Target, an acyl carrier protein from Enterococcus: MYKYKKIFIENLQLPEGFEEFSSLTIENTSNWDSLAQITLISDIETEFDIELETEDILLLNSFNAGIEILKEKGVYIE

Starting design, a 93-residue minibinder: NENEEEEELVEKLFEVLRKFMSQLYDYLDKREEKEENEEESEEIEELKRKLIEIFRKFAIVRMDARHDRDVLEGLEEIFRELIELVREIRRNQ

Computed backbone of the complex, before any changes:
Amino acid sequence: MYKYKKIFIENLQLPEGFEEFSSLTIENTSNWDSLAQITLISDIETEFDIELETEDILLLNSFNAGIEILKEKGVYIE
Amino acid sequence: NENEEEEELVEKLFEVLRKFMSQLYDYLDKREEKEENEEESEEIEELKRKLIEIFRKFAIVRMDARHDRDVLEGLEEIFRELIELVREIRRNQ
């Protein structure tokens, strides 16, 4: 969980001490643009040693959605 | 209405991938403008050339999509090439 949260902090430029991860969505986070999206994907793949599919790009629209995608790939965080 | 849903998925993926390439190019272009080191500037130019080559492959996939149903495989290849380019960009930082 710590590494997953760090990926979001770094790529979305979240402040230190940010804690509302479960509320993060593309729609409510202005720094979550296309550049952030592809760098998030790259970091998630590298950190958890997985390959996301193109459909996962469209599904990765929130912090919690990424947890579900990872679960589908057999990666359980928390 | 299976064909309409698949076409909509394909169009969403084309738009997302186009935005990835556009934003990566803008990022590299801005980084090159600020770079004073000749060797570093040449490395950025090489990354830009790789991105342009990915864009050419993307354009071919988009053109073939009007005549072929196997577009998703082509999009997956473009996605993989973009991810690998992002990893290369990150290594240069």

The site is mostly helical. The target presents hydrophobic L35, I38, I41, I57 and L58, bordered by acidic D43, E45 and E55, and the binder meets this surface with helices 1 and 3. All structures and outcomes here are computed, and none has been confirmed by experiment. Each mutant is compared with its parent, the best design up to that point.

In short, L9F+R87K likely binds better. In helix 1, L9 touches only target E55, whereas the larger F9 also reaches target T54 and L58. In helix 3, K87 keeps the salt bridge of R87 to target E45. The broader packing may explain the gain, although neither substitution is tested alone. This mutant becomes the parent.

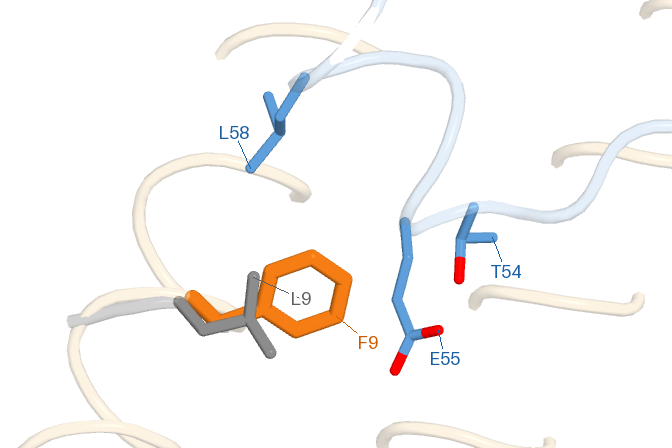
L9F beside target T54, E55 and L58, with the old side chain gray, the new one orange and target residues blue. Each close-up shows one of several predicted models, with close polar atoms joined by dashes; the discussion ignores those that don't recur across predictions.

F20W+I83L is probably far looser than the parent. W20 retains the contacts of F20, adds target I41 and hydrogen bonds to the backbone of target S34. L83, however, trades target I38 for S42 and E45, and binder L24 also leaves I38. Poorer coverage of this hydrophobic residue may outweigh the additions.

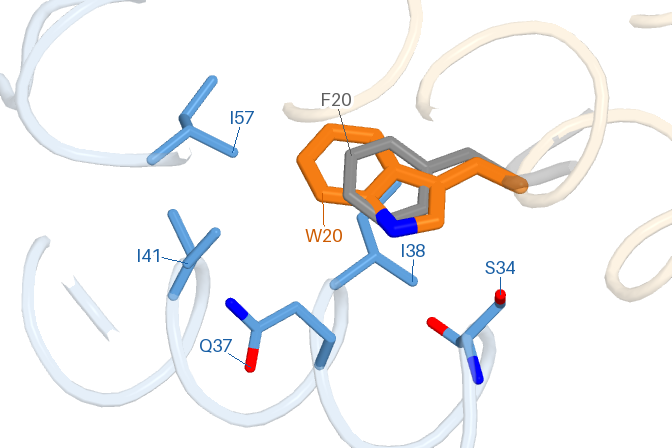
F20W with target S34, Q37, I38, I41 and I57.

Relative to the parent, K12Q+Q23R sharply lowers predicted affinity. K12 lies against target L58 and Q23 against target S34 and L35, but the mutant cannot be placed reliably. A long, charged arginine may be hard to accommodate beside L35.

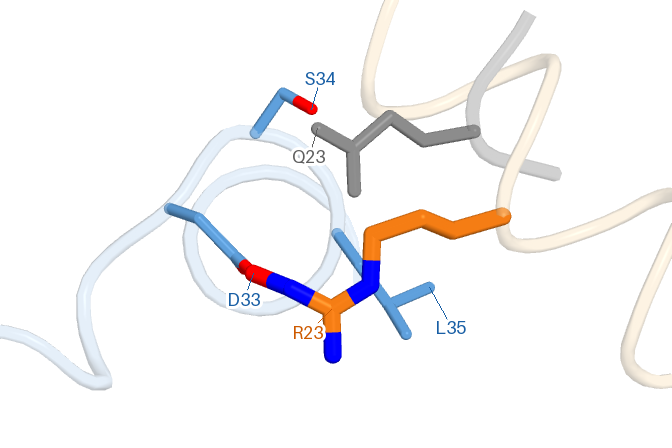
Q23R near target D33, S34 and L35.

With Q23A+I83L, the binder is expected to bind much less avidly. Alanine shortens the side chain facing target S34 and L35, and leucine moves the branch point of the one facing target I38 and I41. No dependable complex emerges to show which matters.

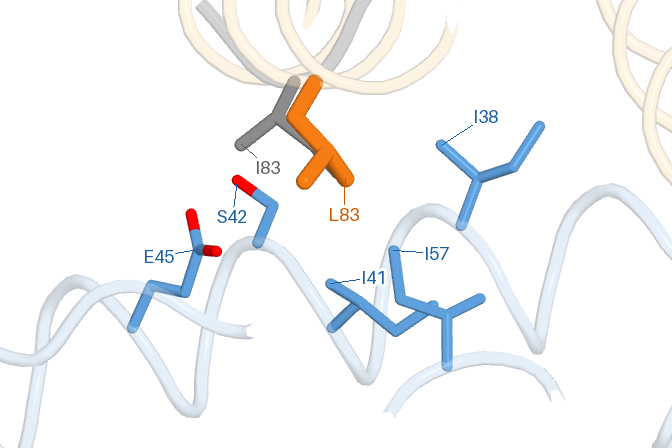
I83L among target I38, I41, S42, E45 and I57.

For predicted binding, R69D+R90K is beneficial. K90 preserves the salt bridge of R90 to target D43, adds packing against target T39 and D43, and hydrogen bonds to target N11. Binder position 69, in a loop, has no persistent contact before or after. Lysine plausibly fits this acidic edge better, though D69 could contribute indirectly. Both are carried forward.

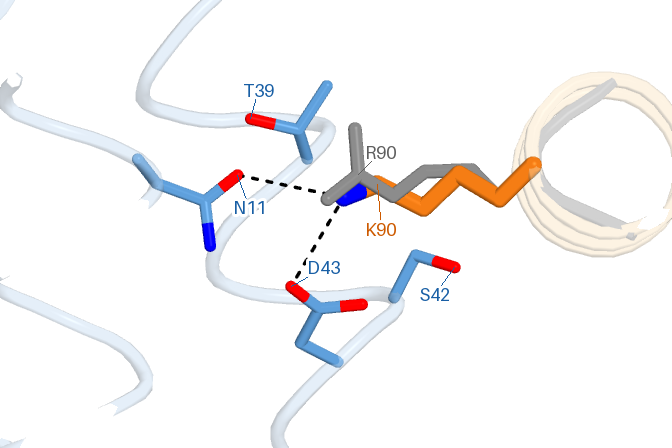
R90K near target N11, T39, S42 and D43.

V16I+R80Q is a probable severe impairment, with no reliable pose. V16 only grazes target I57 and L58, whereas R80 forms a salt bridge to target E45, rests against E51 and hydrogen bonds to the L52 backbone. Shorter, neutral glutamine cannot supply that salt bridge, which may account for the loss.

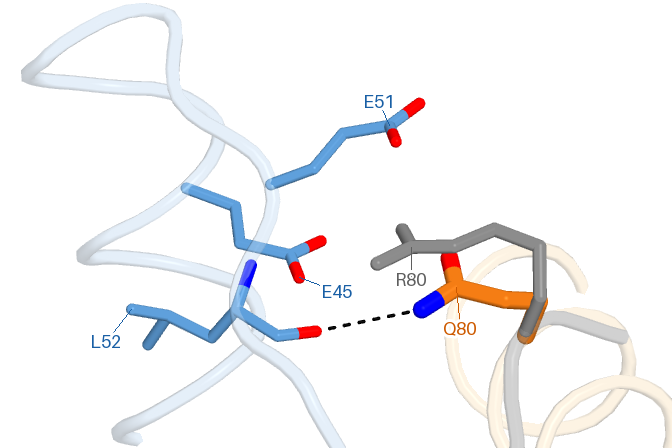
R80Q with target E45, E51 and L52.

The outlook for R80M+I83T is likely much worse binding. Methionine removes the charge facing target E45 and the donor to the target L52 backbone, while threonine puts a hydroxyl beside target I38 and I41. The mutant's position on the target is uncertain, and either change could be responsible.

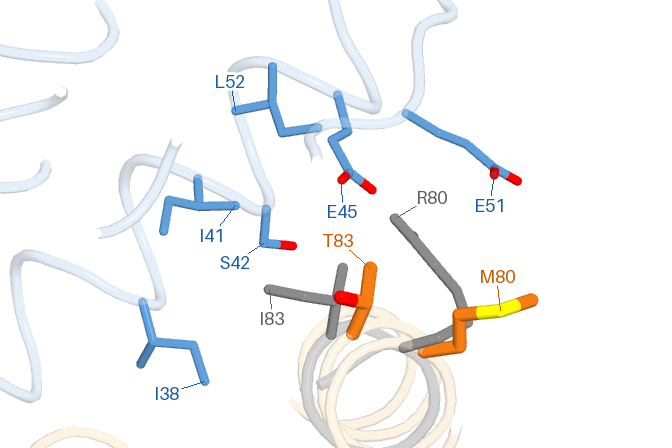
R80M+I83T laid onto the parent's pose, with target I38, I41, S42, E45, E51 and L52.

M21I+Q23A is probably tighter than the parent. A23 still packs against target S34 and L35 but gives up the hydrogen bond of Q23 to the L35 backbone. Neither M21 nor I21 makes lasting contact, so the contacts do not explain the gain. This mutant becomes the parent, and its tolerance of alanine points toward I83L as the liability in Q23A+I83L.

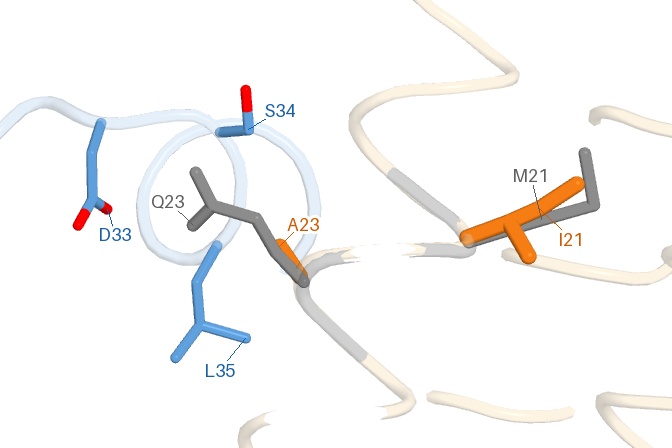
M21I+Q23A near target D33, S34 and L35.

Against this new baseline, F20W+I83L lowers predicted affinity, though less steeply than before. W20 again reaches target I41 and now hydrogen bonds to target Q37. L83 keeps target I38 and I41 and adds S42. Loss of I38 therefore cannot be the whole explanation for this pair, and the added contacts leave the decline unexplained.

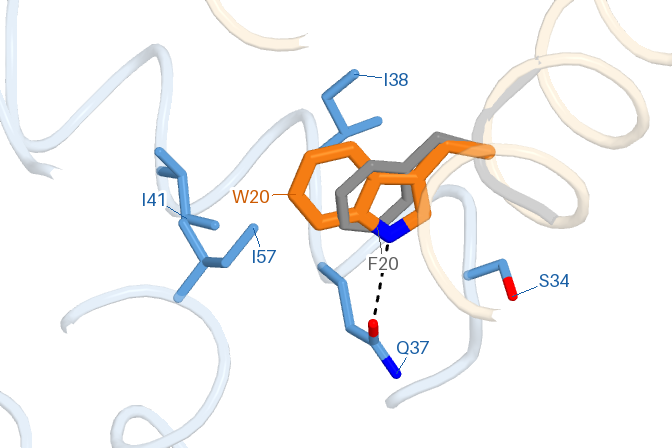
F20W with target S34, Q37, I38, I41 and I57.

With K12R+L13Y, the binder is predicted to bind less avidly. R12 stays on target L58, and Y13 extends from target T54 to E55 and L58. Binder F9 loses T54 and E55, while binder E76 exchanges packing on T54 for hydrogen bonds. The tyrosine may be competing with F9 for the same surface.

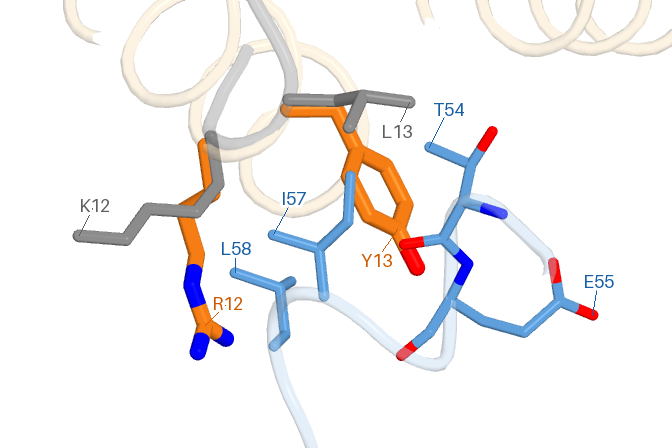
K12R+L13Y beside target T54, E55, I57 and L58.

For modelled binding, K19L+K87R is inconsequential, and the parent is retained. Binder position 19 only brushes target S34 as either residue, and R87 makes the same salt bridge to target E45 as K87. Either cation appears to serve, which suggests that F9 drove the gain in L9F+R87K.

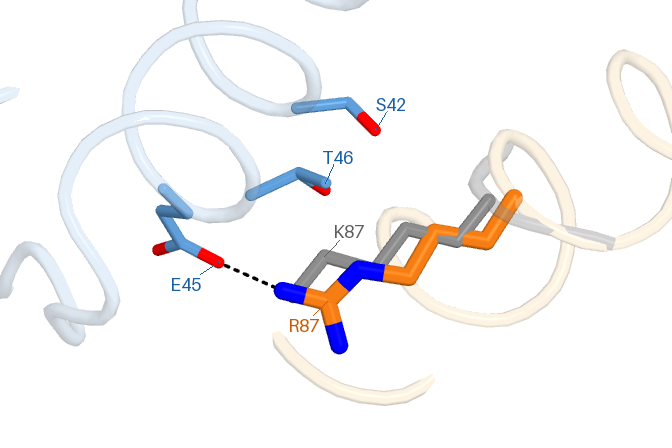
K87R near target S42, E45 and T46.

K12Q+F79A is a probable wash and is not adopted. Q12 nearly leaves target L58, and A79 keeps only faint contact with target T54 and I57, where F79 also covers I41 and E53. New contacts of binder V16 with target L58 and binder I83 with target S42 may compensate. The tolerance of Q12 here casts suspicion on R23 in K12Q+Q23R.

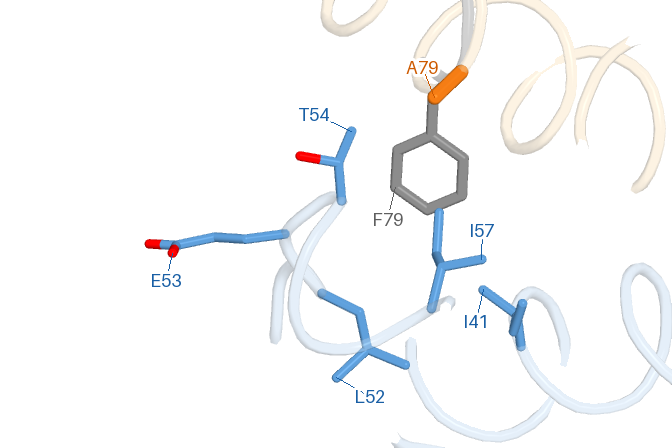
F79A with target I41, L52, E53, T54 and I57.

The forecast for L24W+Y27F is much worse binding. W24 spreads from target I38 onto L35 and T39, while F27 stays on target L35. Binder K90 loses its packing on target T39 and D43, and F9 leaves target T54. The bulky indole may shift how the binder sits.

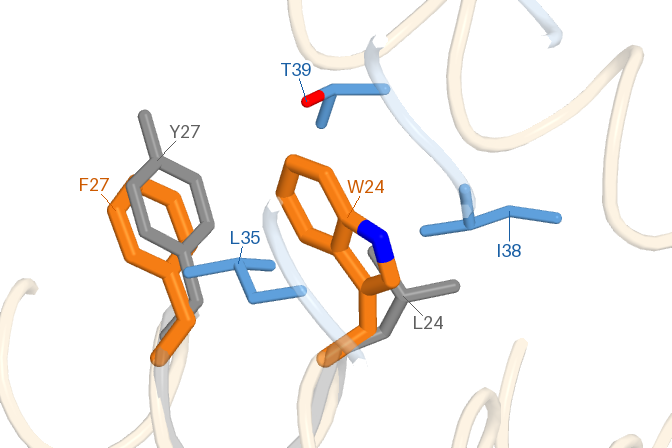
L24W+Y27F against target L35, I38 and T39.

L24Q+K90L is probably far looser than the parent and has no well-defined pose. Glutamine replaces a hydrophobic partner of target I38 with an amide, and leucine removes the charge that pairs with target D43. Both are plausible chemical mismatches.

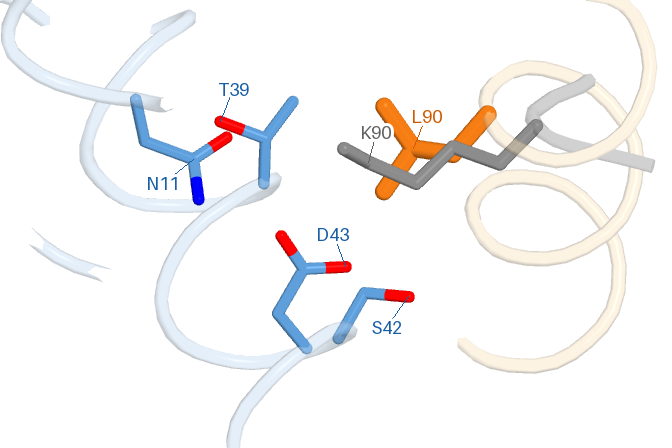
K90L laid onto the parent's pose, with target N11, T39, S42 and D43.

Compared with the parent, L24K+E76K greatly reduces predicted affinity. L24 packs against target I38 and E76 against target T54, but the mutant's contacts cannot be resolved. Burying a lysine beside I38 would be costly, although the charge reversal at binder position 76 may also contribute.

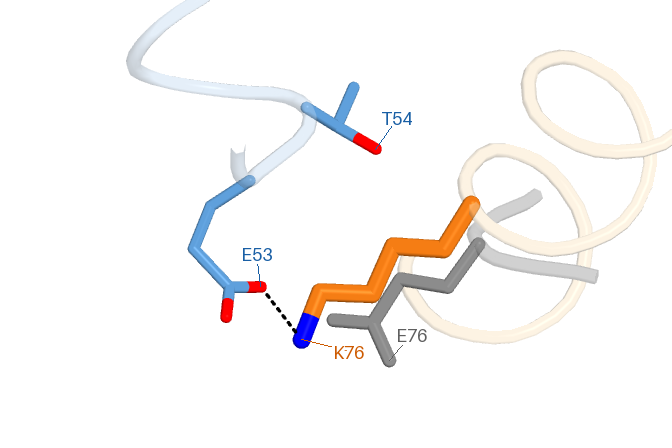
E76K near target E53 and T54.

With K19R+I83M, the binder is expected to bind far less avidly. R19 remains marginal at target S34. M83 keeps target I38 and I41 and extends to E45, while binder V86 and K90 lose packing on target T39 and D43, respectively. The longer, more flexible methionine may disturb the seating of helix 3.

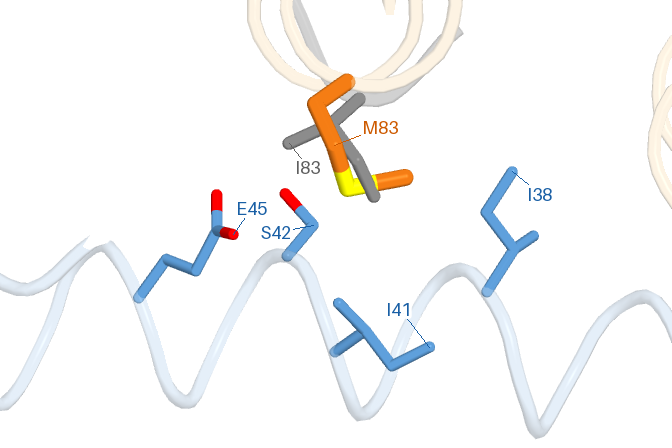
I83M among target I38, I41, S42 and E45.

For predicted binding, F9R+K87N is very harmful, and no convincing complex forms. Arginine replaces the ring lying across target T54, E55 and L58, and asparagine gives up a salt bridge to target E45. The cost could come from lost packing, lost charge pairing or both.

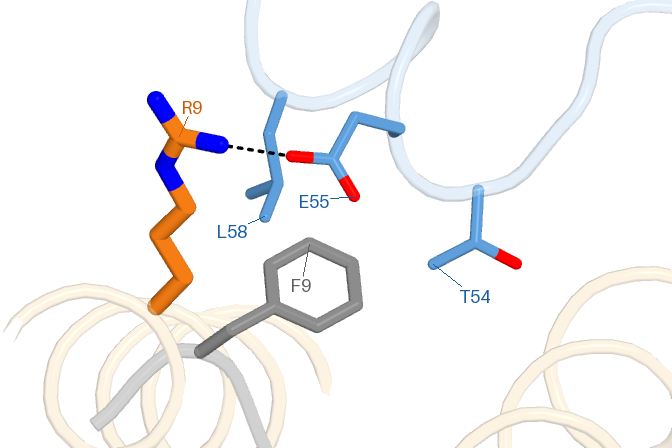
F9R beside target T54, E55 and L58.

F9D+A23H is a probable major impairment. Of the three target residues touched by F9, D9 keeps only L58, and its carboxylate is an unlikely partner for target E55. H23 retains target S34 but loses L35. Both positions thus give up packing.

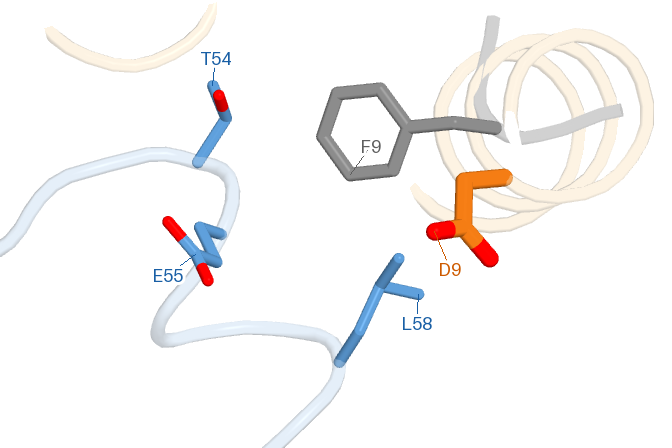
F9D beside target T54, E55 and L58.

In brief, K19S+L24E likely binds much worse, with no trustworthy pose. K19 scarcely reaches target S34, so the more probable cause is the carboxylate that replaces L24 against target I38, on an already acidic protein.

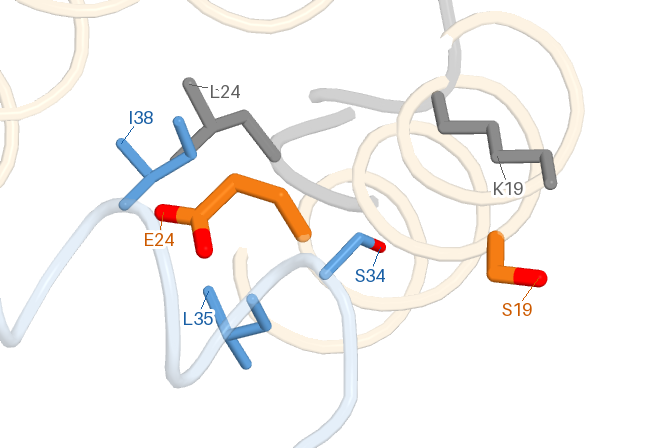
K19S+L24E near target S34, L35 and I38.

The best design carries L9F+M21I+Q23A+R69D+R87K+R90K. It has a confidently modelled interface and is predicted to bind far better than the starting design.

Final design: NENEEEEEFVEKLFEVLRKFISALYDYLDKREEKEENEEESEEIEELKRKLIEIFRKFAIVRMDARHDDDVLEGLEEIFRELIELVKEIKRNQ

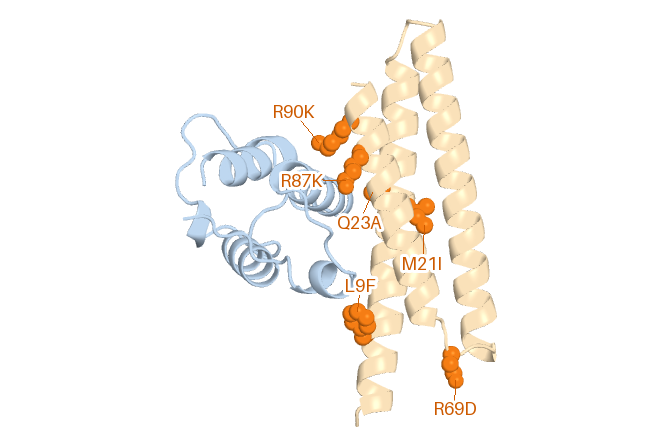
The final complex, with the target pale blue, the binder pale orange and side chains that differ from the start as orange spheres.

The predictions favor a closely fitted hydrophobic center with positive charge along its acidic edge. Because substitutions come in pairs, preferences at single positions are inferences. Binder F20, L24, I83 and V86 surround target I38, with Y27 and a small residue at position 23 against target L35. Every mutant that replaces F20, L24 or I83 is predicted to bind worse, even when the replacement is hydrophobic and adds contacts. At the target's T54, E55 and L58 patch, phenylalanine is favored at binder position 9, with leucine beside it at 13.

On helix 3, the predictions favor R80 for target E45 and the L52 backbone, lysine or arginine at 87 for target E45, and K90 for target D43. Binder positions 12, 19 and 79 appear more tolerant. The changes to avoid are neutralizing the three helix 3 cations, placing charge at binder position 9, introducing polar residues against target I38, and adding bulk at binder positions 13, 20, 23 or 24.